What Makes a Better Binder for a Phosphatase Surface of Grease and Charge

How can one small protein satisfy two kinds of chemistry at once? The target is tartrate-resistant acid phosphatase type 5 from Parasitiformes, or perhaps one domain of it. The site studied here mixes hydrophobic loop residues (Phe49, Phe85, Phe282, Val305, Phe306) with charged neighbours (Arg55, Arg58, Lys86, Arg98, Glu176). Greasy side chains suit the first group, while the second calls for opposite charges.

The structures, like every effect on binding given here, are computed: they come from a structure prediction model's scoring of the interface, not from experiment.

The binder is a 92-residue miniprotein with three helices. Each design below mutates the reference, meaning the best design so far, and replaces it only if predicted to do better.

Target sequence: MAAAVVPLLPTWLGAGVQALQTSSIRVSGPADNQSVRFLVFGDWGGLPFYPYTTRIQRNLAKTMAAVATIKNIDFVLSLGDNFYFKGVRNADDRRFKRTFEDVYHAASLQVPWLILAGNHDHDGNVSAQIAYTKKSKRWYFPNYYYKKNYKIPGSDGTLDILMLDTVLLCGNTDPEDEESQPIPQKRNEALYNRQFRWINKQLAESTQVSVTARYILVAGHYPIYSACSHGTTKCLERDLVPLLQKYRVNAYLAGHDHDLQHIRPDTENWTVEYFISGCTNFINPSLIHRRSLPRNSLKFAWASVFSYGGFAYMEAATDSMAITFYDSTGKILHENVMKPR

Starting binder, the first reference: MDFRFFFLFLFYKFVDAYFGDDDDDDDDDDGLSEEERKEERKERKKYEKLFMKFMKKQAKKFGGLKSFDEFFRYFFRVLFQFFSFFEDFERR

A model of the two together, with the target as the first chain:
């Protein structure tokens, strides 16, 4: 039961690998003009009654703020399930203050938050969350799905991010969810086709020969692959994976399962990395769907009922893009480095 | 393994994770008076009691489970049903 208050414990087991596992919270951050830096997590949606937050959420927000300060982040990439369990009623809902603004109040988190909707947000009024964009300096949710790009300092290239609405794409993907949920069991084919055409168009635009993105990320609430309780989303695996490979997308980012995961299927041409960052409010250590994954593709999975969750930090620079998983004490749990497209 | 005992163990762990007070009260400058903070703590305790009562009634349903993975899937389904039920009640 490590009540590690703030211990930075380098373990000299090998050539500096254990030093990389110490808390990386430090004062220096001289590289903020050489990269795009951001936090990645979803499923932070608190509780639907007083105090509208969980202790996990509040504790992790402090560690997020510390990492955000040390890294000098540019934005937060949020992966949906913003307000448990039925979203918000309207743009004046007190949940925006109680579950979001008051929790993530630290100065280092007063950056843009790129928002997308999860299935619990769709149980309420997603258009109200979109409308909240006009009421907050940092809540950026301009549409159900949208694209952002960021110039990588010192490069002519960009980081392009597609923020998807996977609920509109796939409907309710959990057949054991109660029929009382307002999300339809089946997807709406017109909405599916409209978003899918948009995705294809945006990926094509990001990969034109004359103006090609250095990195492409695609984010949605539902995982494509997952070892945890929700498992693989067949709708996305069937229809979205071929596009990710065709356009050489670097990674797909998701929440929904309440853990941290890194999945890398073995492919012949282009390897897409898959990450889950969803243990910011609830923690689920199940790996019941591990056997449904492509062979040897599960590189990392973590959730601990003895912890207060974890989150991801990402940094895109000219020659590499890195992801780091942290636990609630700031300990590095896992790292991965991706090359440009 | 008797997953009823494991359920009760995790039940107490999750009570602290969901309803426990923050360890750092000095950073709780939320603009509330001391009277308002006291009322908020009392409200949290009310829902903690309801949560404990509901989860204890569910405990016997865990006796037939055969794996930790099955346990956690079922545990979270029950947990979310509880919170969704109280969200509907709070909304009306």
């Amino acid at each position: 039961m490590a009540a590690a208050v703030v211990p930075l414990l380098p373990t000299w087991l090998g050539a500096g690998v254990q030093a990389l596992q110490t808390s990386s919270i430090r004062v220096s951050g001289p590289a903020d003009n050489q990269s795009v830096r951001f936090l990645v997590f979803g499923d932070w949606g608190g509780l639907p009654f007083y105090p509208y937050t969980t202790r996990i959420q509040r504790n992790l927000a402090k560690t997020m703020a510390a990492v955000a300060t040390i890294k000098n982040i540019d934005f937060v990439l949020s992966l949906g399930d913003n307000f448990y369990f039925k979203g918000v009623r309207n743009a004046d809902d007190r949940r925006f203050k109680r579950t979001f603004e008051d929790v993530y109040h630290a100065a280092s988190l007063q950056v843009p938050w790129l928002i997308l909707a999860g299935n619990h947000d769709h149980d309420g009024n997603v258009s109200a969350q979109i409308a909240y964009t006009k009421k907050s300096k940092r809540w950026y949710f301009p549409n159900y799905y949208y694209k952002k790009n960021y110039k990588i300092p010192g490069s002519d290239g960009t980081l392009d991010i597609l923020m998807l609405d996977t609920v509109l794409l796939c409907g309710n993907t959990d057949p054991e969810d109660e029929e009382s949920q307002p999300i339809p069991q089946k997807r709406n084919e017109a909405l599916y086709n409209r978003q899918f055409r948009w995705i294809n168009k945006q990926l094509a635009e990001s990969t034109q020969v004359s103006v090609t993105a250095r990195y492409i990320l695609v984010a949605g609430h539902y995982p494509i692959y997952s070892a945890c309780s929700h498992g693989t989303t067949k709708c996305l695996e069937r229809d979205l994976v071929p596009l990710l490979q065709k356009y050489r997308v670097n990674a797909y980012l998701a929440g929904h399962d309440h853990d941290l995961q890194h999945i890398r299927p073995d492919t012949e041409n282009w390897t897409v990395e898959y990450f889950i960052s969803g243990c910011t409010n609830f923690i689920n250590p199940s790996l019941i769907h591990r056997r449904s994954l492509p062979r040897n593709s599960l590189k990392f999975a973590w959730a601990s009922v003895f912890s207060y969750g974890g989150f991801a930090y990402m940094e895109a620079a000219t020659d590499s893009m890195a992801i780091t998983f942290y636990d609630s004490t700031g300990k590095i749990l896992h790292e991965n480095v991706m090359k440009p497209r | 393994m008797d997953f009823r005992f494991f359920f009760l163990f995790l039940f107490y762990k999750f009570v602290d994770a969901y309803f426990g007070d923050d360890d750092d009260d000095d950073d709780d400058d939320d603009g509330l008076s001391e009277e308002e903070r006291k009322e908020e703590r009392k409200e949290r305790k009310k829902y903690e009691k309801l949560f404990m009562k509901f989860m204890k009634k569910q405990a016997k349903k865990f006796g037939g489970l055969k794996s930790f993975d099955e346990f956690f899937r079922y545990f979270f389904r029950v947990l979310f049903q509880f919170f969704s039920f109280f969200e509907d009640f709070e909304r009306r």

Q: On helix 3, a design carries Asp69Met, Glu70Met and Phe83Leu. Asp69 hydrogen-bonds to the target's Ser286 and the backbone of its Leu287, Glu70 only grazes Ile288, and Phe83 sits against the target's Leu47, Phe49 and Phe85. What follows?

A: Computed binding goes down, and the reference stays. The model cannot place the three new side chains reliably, so there are no new contacts to interpret. One likely factor is that methionine cannot replace the hydrogen bonds of Asp69's acidic side chain, but the mutations are not separated.

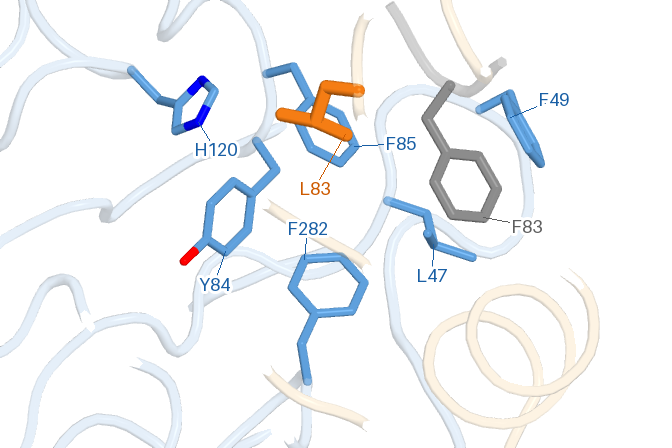
Phe83Leu in close-up, laid onto the earlier design's pose, with the old side chain gray, the new one orange and target residues including Leu47, Phe49 and Phe85 blue. These views use one predicted model apiece and draw its polar contacts as dashes; some don't hold up in repeat predictions, and the text doesn't count them.

Q: Next come Ala17Asn on helix 1, Tyr47Phe on helix 2 and Phe76His on helix 3. Ala17 pairs backbone to backbone with the target's Arg55 and Ile56, Tyr47 rests on its Phe49, and Phe76 covers its Ile283 and Asn284. How does the trio fare?

A: The modelled interface improves greatly, and this becomes the reference. His76 now hydrogen-bonds to the target's His258 and touches Asn284; Phe47 stays on Phe49, and Asn17 keeps the Arg55 pairing. A polar ring at 76 probably helps, since phenylalanine's side chain cannot form that hydrogen bond, though the credit is shared.

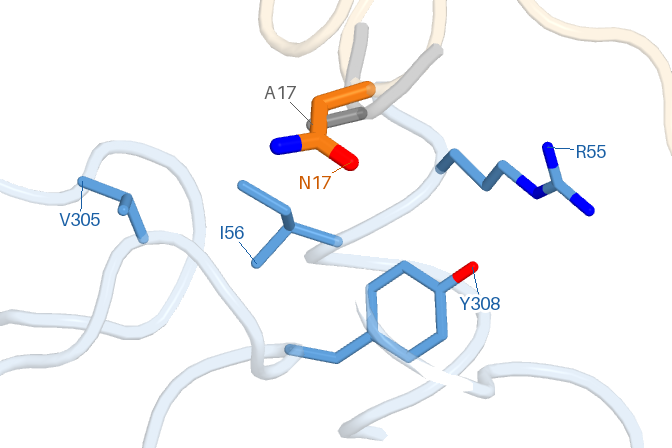
Ala17Asn in close-up, with the target's Arg55, Ile56, Val305 and Tyr308.

Q: What do Lys13Ile, Arg73Tyr and His76Val do together? Lys13 only brushes the target's Val305, Arg73 forms a salt bridge with its Glu176 and touches Ser229, and His76 bonds to His258.

A: Binding is predicted to diminish sharply, so the reference is kept. None of the new side chains gets a dependable position. Valine cannot hydrogen-bond through its side chain and tyrosine lacks arginine's positive charge, so lost polar partnerships are a plausible cause.

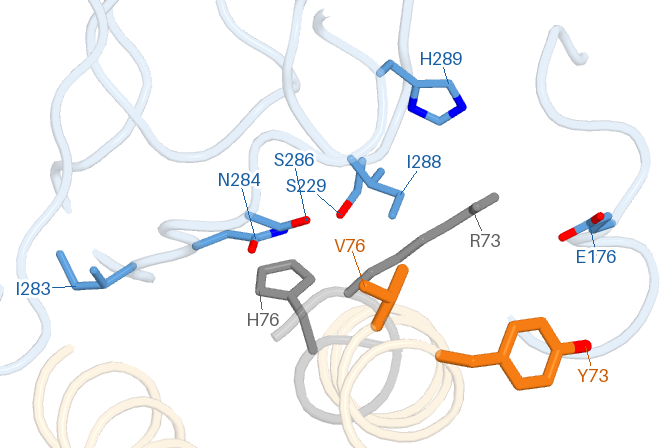
Arg73Tyr and His76Val in close-up, laid onto the earlier design's pose, with target residues including Glu176, Ser229 and Asn284.

Q: Another design combines Asn17Asp, His76Phe and Phe80Met. Asn17 pairs with the target's Arg55 through its backbone and touches Ile56, His76 bonds to His258, and Phe80 nestles among Tyr84, Phe85, His120, His258 and Phe282. What is the result?

A: The modelled interface deteriorates badly, and the reference remains. Again the model gives no trustworthy placement for the new residues. Losing the histidine's hydrogen bond may contribute, but nothing here isolates it from the other two mutations.

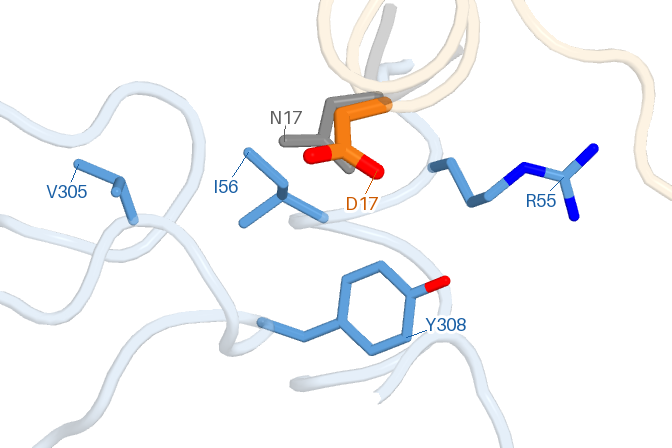
Asn17Asp in close-up, with the target's Arg55, Ile56, Val305 and Tyr308.

Q: Can charged residues be swapped for others of the same sign? Arg77Lys and Glu87Asp test this on helix 3, where Arg77 forms a salt bridge with the target's Glu176, and Glu87 touches Pro48, Phe85 and Lys86 and hydrogen-bonds to the backbone of the last two.

A: Computed binding goes up, and this design becomes the reference. Lys77 keeps the salt bridge and Asp87 keeps all of its predecessor's contacts, as expected when charge is conserved. The gain itself is harder to explain: Arg91 adds a hydrogen bond to the backbone of the target's Gly87, but Phe86 leaves Phe49.

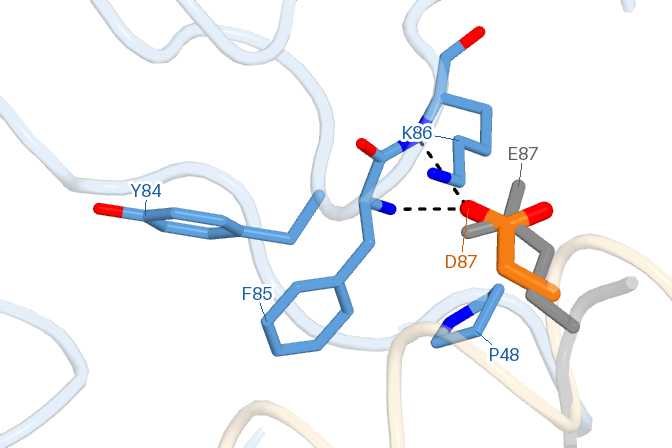
Glu87Asp in close-up, with the target's Pro48, Tyr84, Phe85 and Lys86.

Q: What if three aromatic residues arrive at once, through Phe9Trp, Glu90Phe and Arg91Tyr? Phe9 and Glu90 have no steady target contact, while Arg91 hydrogen-bonds to the backbone of the target's Lys86 and Gly87.

A: The design is predicted to diminish binding by a wide margin, so it is not carried forward. Trp9 reaches the target's Phe306 and Tyr91 touches Tyr52, but Phe90 finds no partner. Elsewhere, Asp29 loses its backbone hydrogen bond to Lys97 and Arg41 leaves Tyr50. These contacts do not fully explain so large a drop.

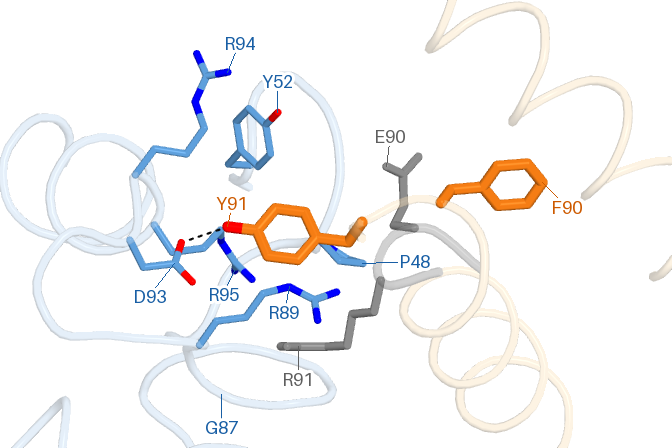
Arg91Tyr and Glu90Phe in close-up, with target residues including Tyr52, Gly87 and Arg89.

Q: Does a larger side chain at 17 matter? Asn17Tyr comes with Asp30Pro and Arg73Ala. Asn17 pairs with the backbone of the target's Arg55 and Ile56, Asp30 lies against Arg98, and Arg73 now makes only faint contacts around Ser229 and Ile288.

A: Predicted binding is essentially unchanged, and the reference stays. Tyr17 gains contacts with the target's Val305 and Tyr308 and hydrogen bonds to the backbone of residues 305 to 307. Pro30 touches nothing steadily, and Asp29 and Phe80 lose contacts, which may offset the gains.

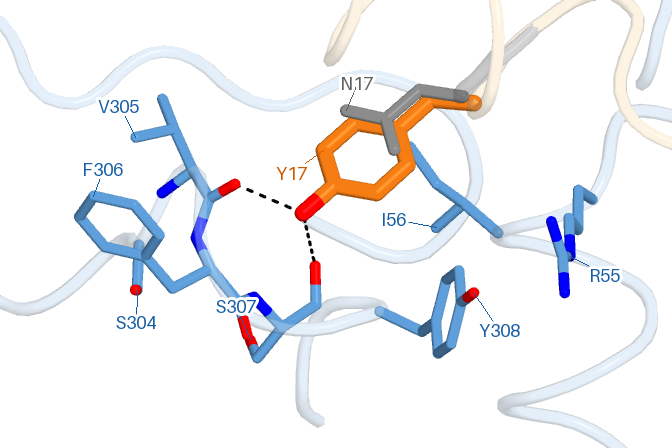
Asn17Tyr in close-up, with target residues including Arg55, Val305, Phe306 and Tyr308.

Q: Leu10Met, Phe47Met and Leu79Ala change three hydrophobic side chains. They rest on the target's Phe306, Phe49 and Phe282 respectively. Which way does binding move?

A: The modelled interface improves, giving a new reference. Met10 shifts to the target's Val305, Met47 stays on Phe49, and Ala79 touches nothing steadily. Phe86 and Glu90 also reach Phe49, although Glu40 loses a salt bridge with Arg94. Methionine is still hydrophobic, which probably lets it suit Phe49.

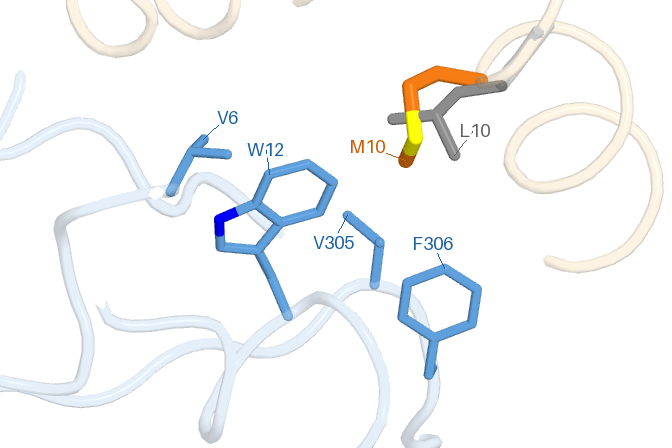
Leu10Met in close-up, with the target's Val6, Trp12, Val305 and Phe306.

Q: How do Met10Trp, Phe19Ile and Phe80Arg perform? Met10 contacts the target's Val305, Phe19 its Phe49, and Phe80 its Phe85, His258 and Phe282.

A: Computed binding falls steeply, and the reference holds. The model offers no reliable placement for any of the three. Arginine puts a charge where phenylalanine met mostly aromatic neighbours, a likely handicap, though the other two mutations may share the blame.

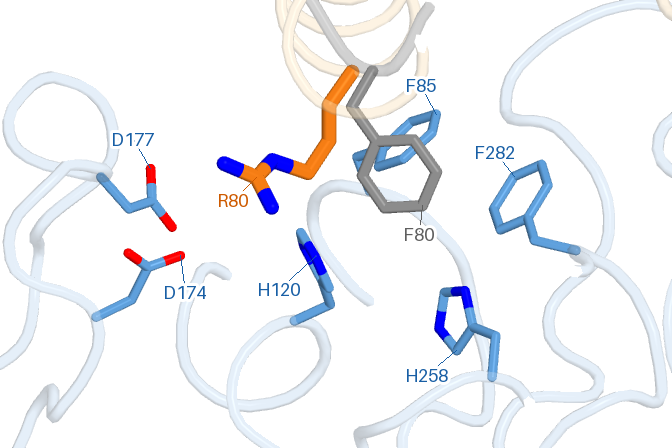
Phe80Arg in close-up, with target residues including Phe85, His258 and Phe282.

Q: What about Lys13Met, Asn17Phe and Phe83Tyr? Lys13 lies along the target's Val305 and Phe306, Asn17 hydrogen-bonds to the backbone of Val305 besides its pairing with Arg55 and Ile56, and Phe83 meets Leu47, Phe49, Phe85 and Phe282.

A: The design is predicted to diminish binding severely, and it is dropped. The new side chains have no dependable positions. Phenylalanine cannot supply Asn17's side-chain hydrogen bond, which may hurt, but the cause cannot be assigned to one mutation.

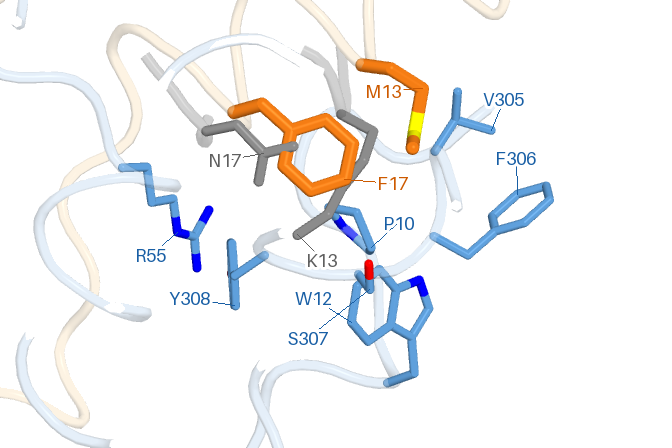
Asn17Phe and Lys13Met in close-up, with target residues including Arg55, Val305 and Phe306.

Q: Phe6Leu, Met47Gln and Arg73Glu form the next design. Phe6 touches the target's Trp12, Met47 its Phe49, and Arg73 its Ser229 and Ile288. Do the replacements serve as well?

A: No: the modelled interface deteriorates, and the reference stays. Glu73 does hydrogen-bond to the target's Ser229 and Ser286, and Gln47 still touches Phe49, but Leu6 loses Trp12. Asn17 also gives up some of its hydrogen bonds. Polar glutamine is probably a poorer match for Phe49 than methionine.

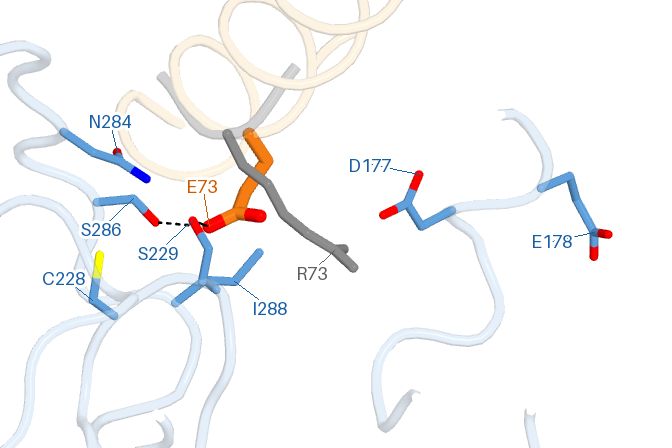
Arg73Glu in close-up, with target residues including Ser229, Ser286 and Ile288.

Q: Lys13Ile, Phe68Leu and Arg73Ala remove two positive charges and an aromatic ring. Lys13 covers the target's Val305 and Phe306, Phe68 touches Trp12, and Arg73 meets Ser229 and Ile288. What changes?

A: Computed binding hardly moves, so the reference is retained. Ile13 keeps both of its predecessor's contacts, Leu68 loses Trp12, and Ala73 makes only light contact. Being hydrophobic, isoleucine can plausibly stand in for lysine against Val305 and Phe306.

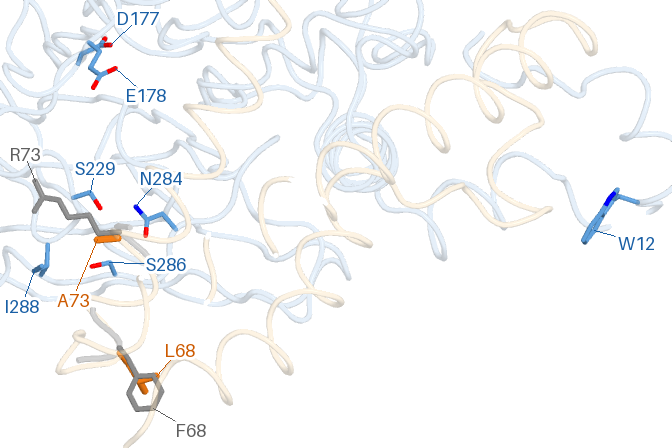
Arg73Ala and Phe68Leu in close-up, with target residues including Trp12, Ser229 and Ile288.

Q: What comes of Phe14Tyr, Phe19Trp and Glu40Ala? Phe14 rests on the target's Val305, Phe19 on its Phe49, and Glu40 hydrogen-bonds to Tyr50 and forms a salt bridge with Arg98.

A: Binding is predicted to diminish, and the reference is unchanged. Tyr14 hydrogen-bonds to the backbone of the target's Ile283, and Trp19 stays on Phe49. Ala40 still touches Tyr50 but cannot form a salt bridge, so the lost charge is a reasonable suspect.

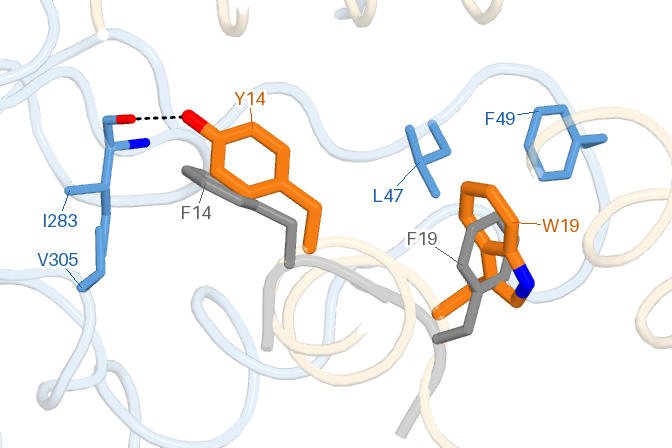
Phe14Tyr and Phe19Trp in close-up, with the target's Leu47, Phe49, Ile283 and Val305.

Q: Met10Val, Arg44Met and Phe80Met come together. Met10 touches the target's Val305, Arg44 lies on Tyr50 and Pro51, and Phe80 meets Phe85, His258 and Phe282. What does the model say?

A: The modelled interface improves, and this design becomes the reference. Val10 has no steady contact, Met44 keeps both of its partners, and Met80 keeps Phe85 and Phe282 but leaves His258. Tyr18 gains Thr54 and a hydrogen bond to the backbone of Ile283. Uncharged methionine probably suits Tyr50 and Pro51.

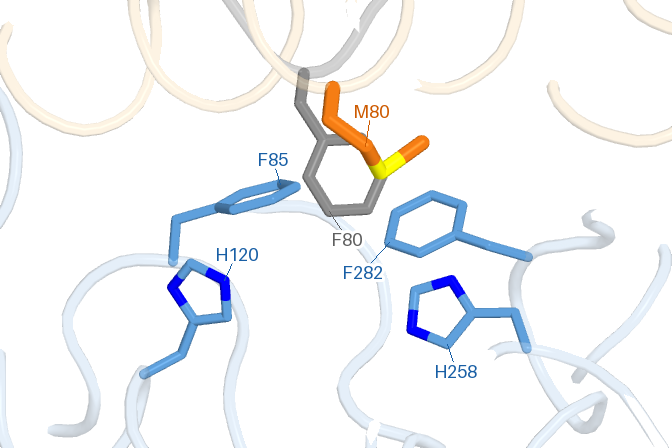
Phe80Met in close-up, with the target's Phe85, His120, His258 and Phe282.

Q: Finally, Gly20Thr is paired with Lys53Ala. Gly20, in a loop, gives a backbone hydrogen bond to the target's Arg58, and Lys53 has no steady contact. Does the added side chain help?

A: Computed binding goes down, and the reference stands. Thr20 touches the target's Arg55 and keeps the bond to Arg58, but Lys13 leaves Phe306, Phe14 leaves Val305, and Asn17 loses its pairing with Ile56. Those losses may outweigh the new contact.

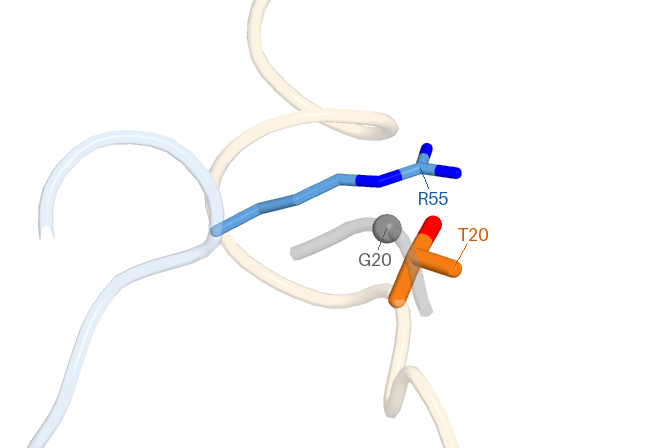
Gly20Thr in close-up, with the target's Arg55.

The best design overall is therefore the one with Val10, Met44 and Met80, predicted to bind far better than the starting binder.

Final binder: MDFRFFFLFVFYKFVDNYFGDDDDDDDDDDGLSEEERKEERKEMKKMEKLFMKFMKKQAKKFGGLKSFDEFFRYFHKVAMQFFSFFDDFERR

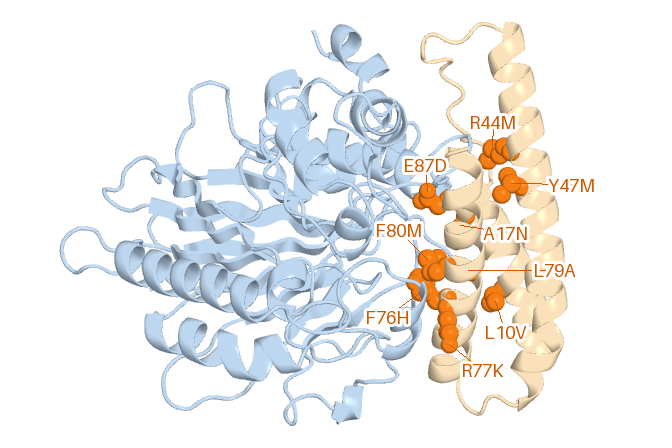
The whole final complex, with the target pale blue, the binder pale orange and the side chains that differ from the start shown as orange spheres.

What does this target want from a binder? The predictions favor hydrophobic side chains at 47, 80 and 83, facing the target's Phe49, Phe85 and Phe282. Methionine appears in the best design at 47 and 80, although Phe80Met also occurs in a design that fails badly, so its neighbours matter. Phenylalanine is the safest choice at 83. At 76, histidine is favored for its bond to His258; both designs that remove it fall far, though always alongside other mutations.

Charge belongs at the edges. Acids at 16, 22 and 40 answer the target's Arg55, Arg58 and Arg98, aspartate at 87 serves Lys86, and lysine at 77 pairs with Glu176. Asp69 is worth keeping for its bonds near Ser286 and Leu287. Asparagine suits 17, where tyrosine holds level but the designs with aspartate or phenylalanine do poorly. Positions 13 and 73 tolerate isoleucine and alanine in one design, so their side chains look less critical. The predictions advise against arginine at 80, glutamine at 47 and the loss of Glu40's charge, each with the caution that it was tried only in company.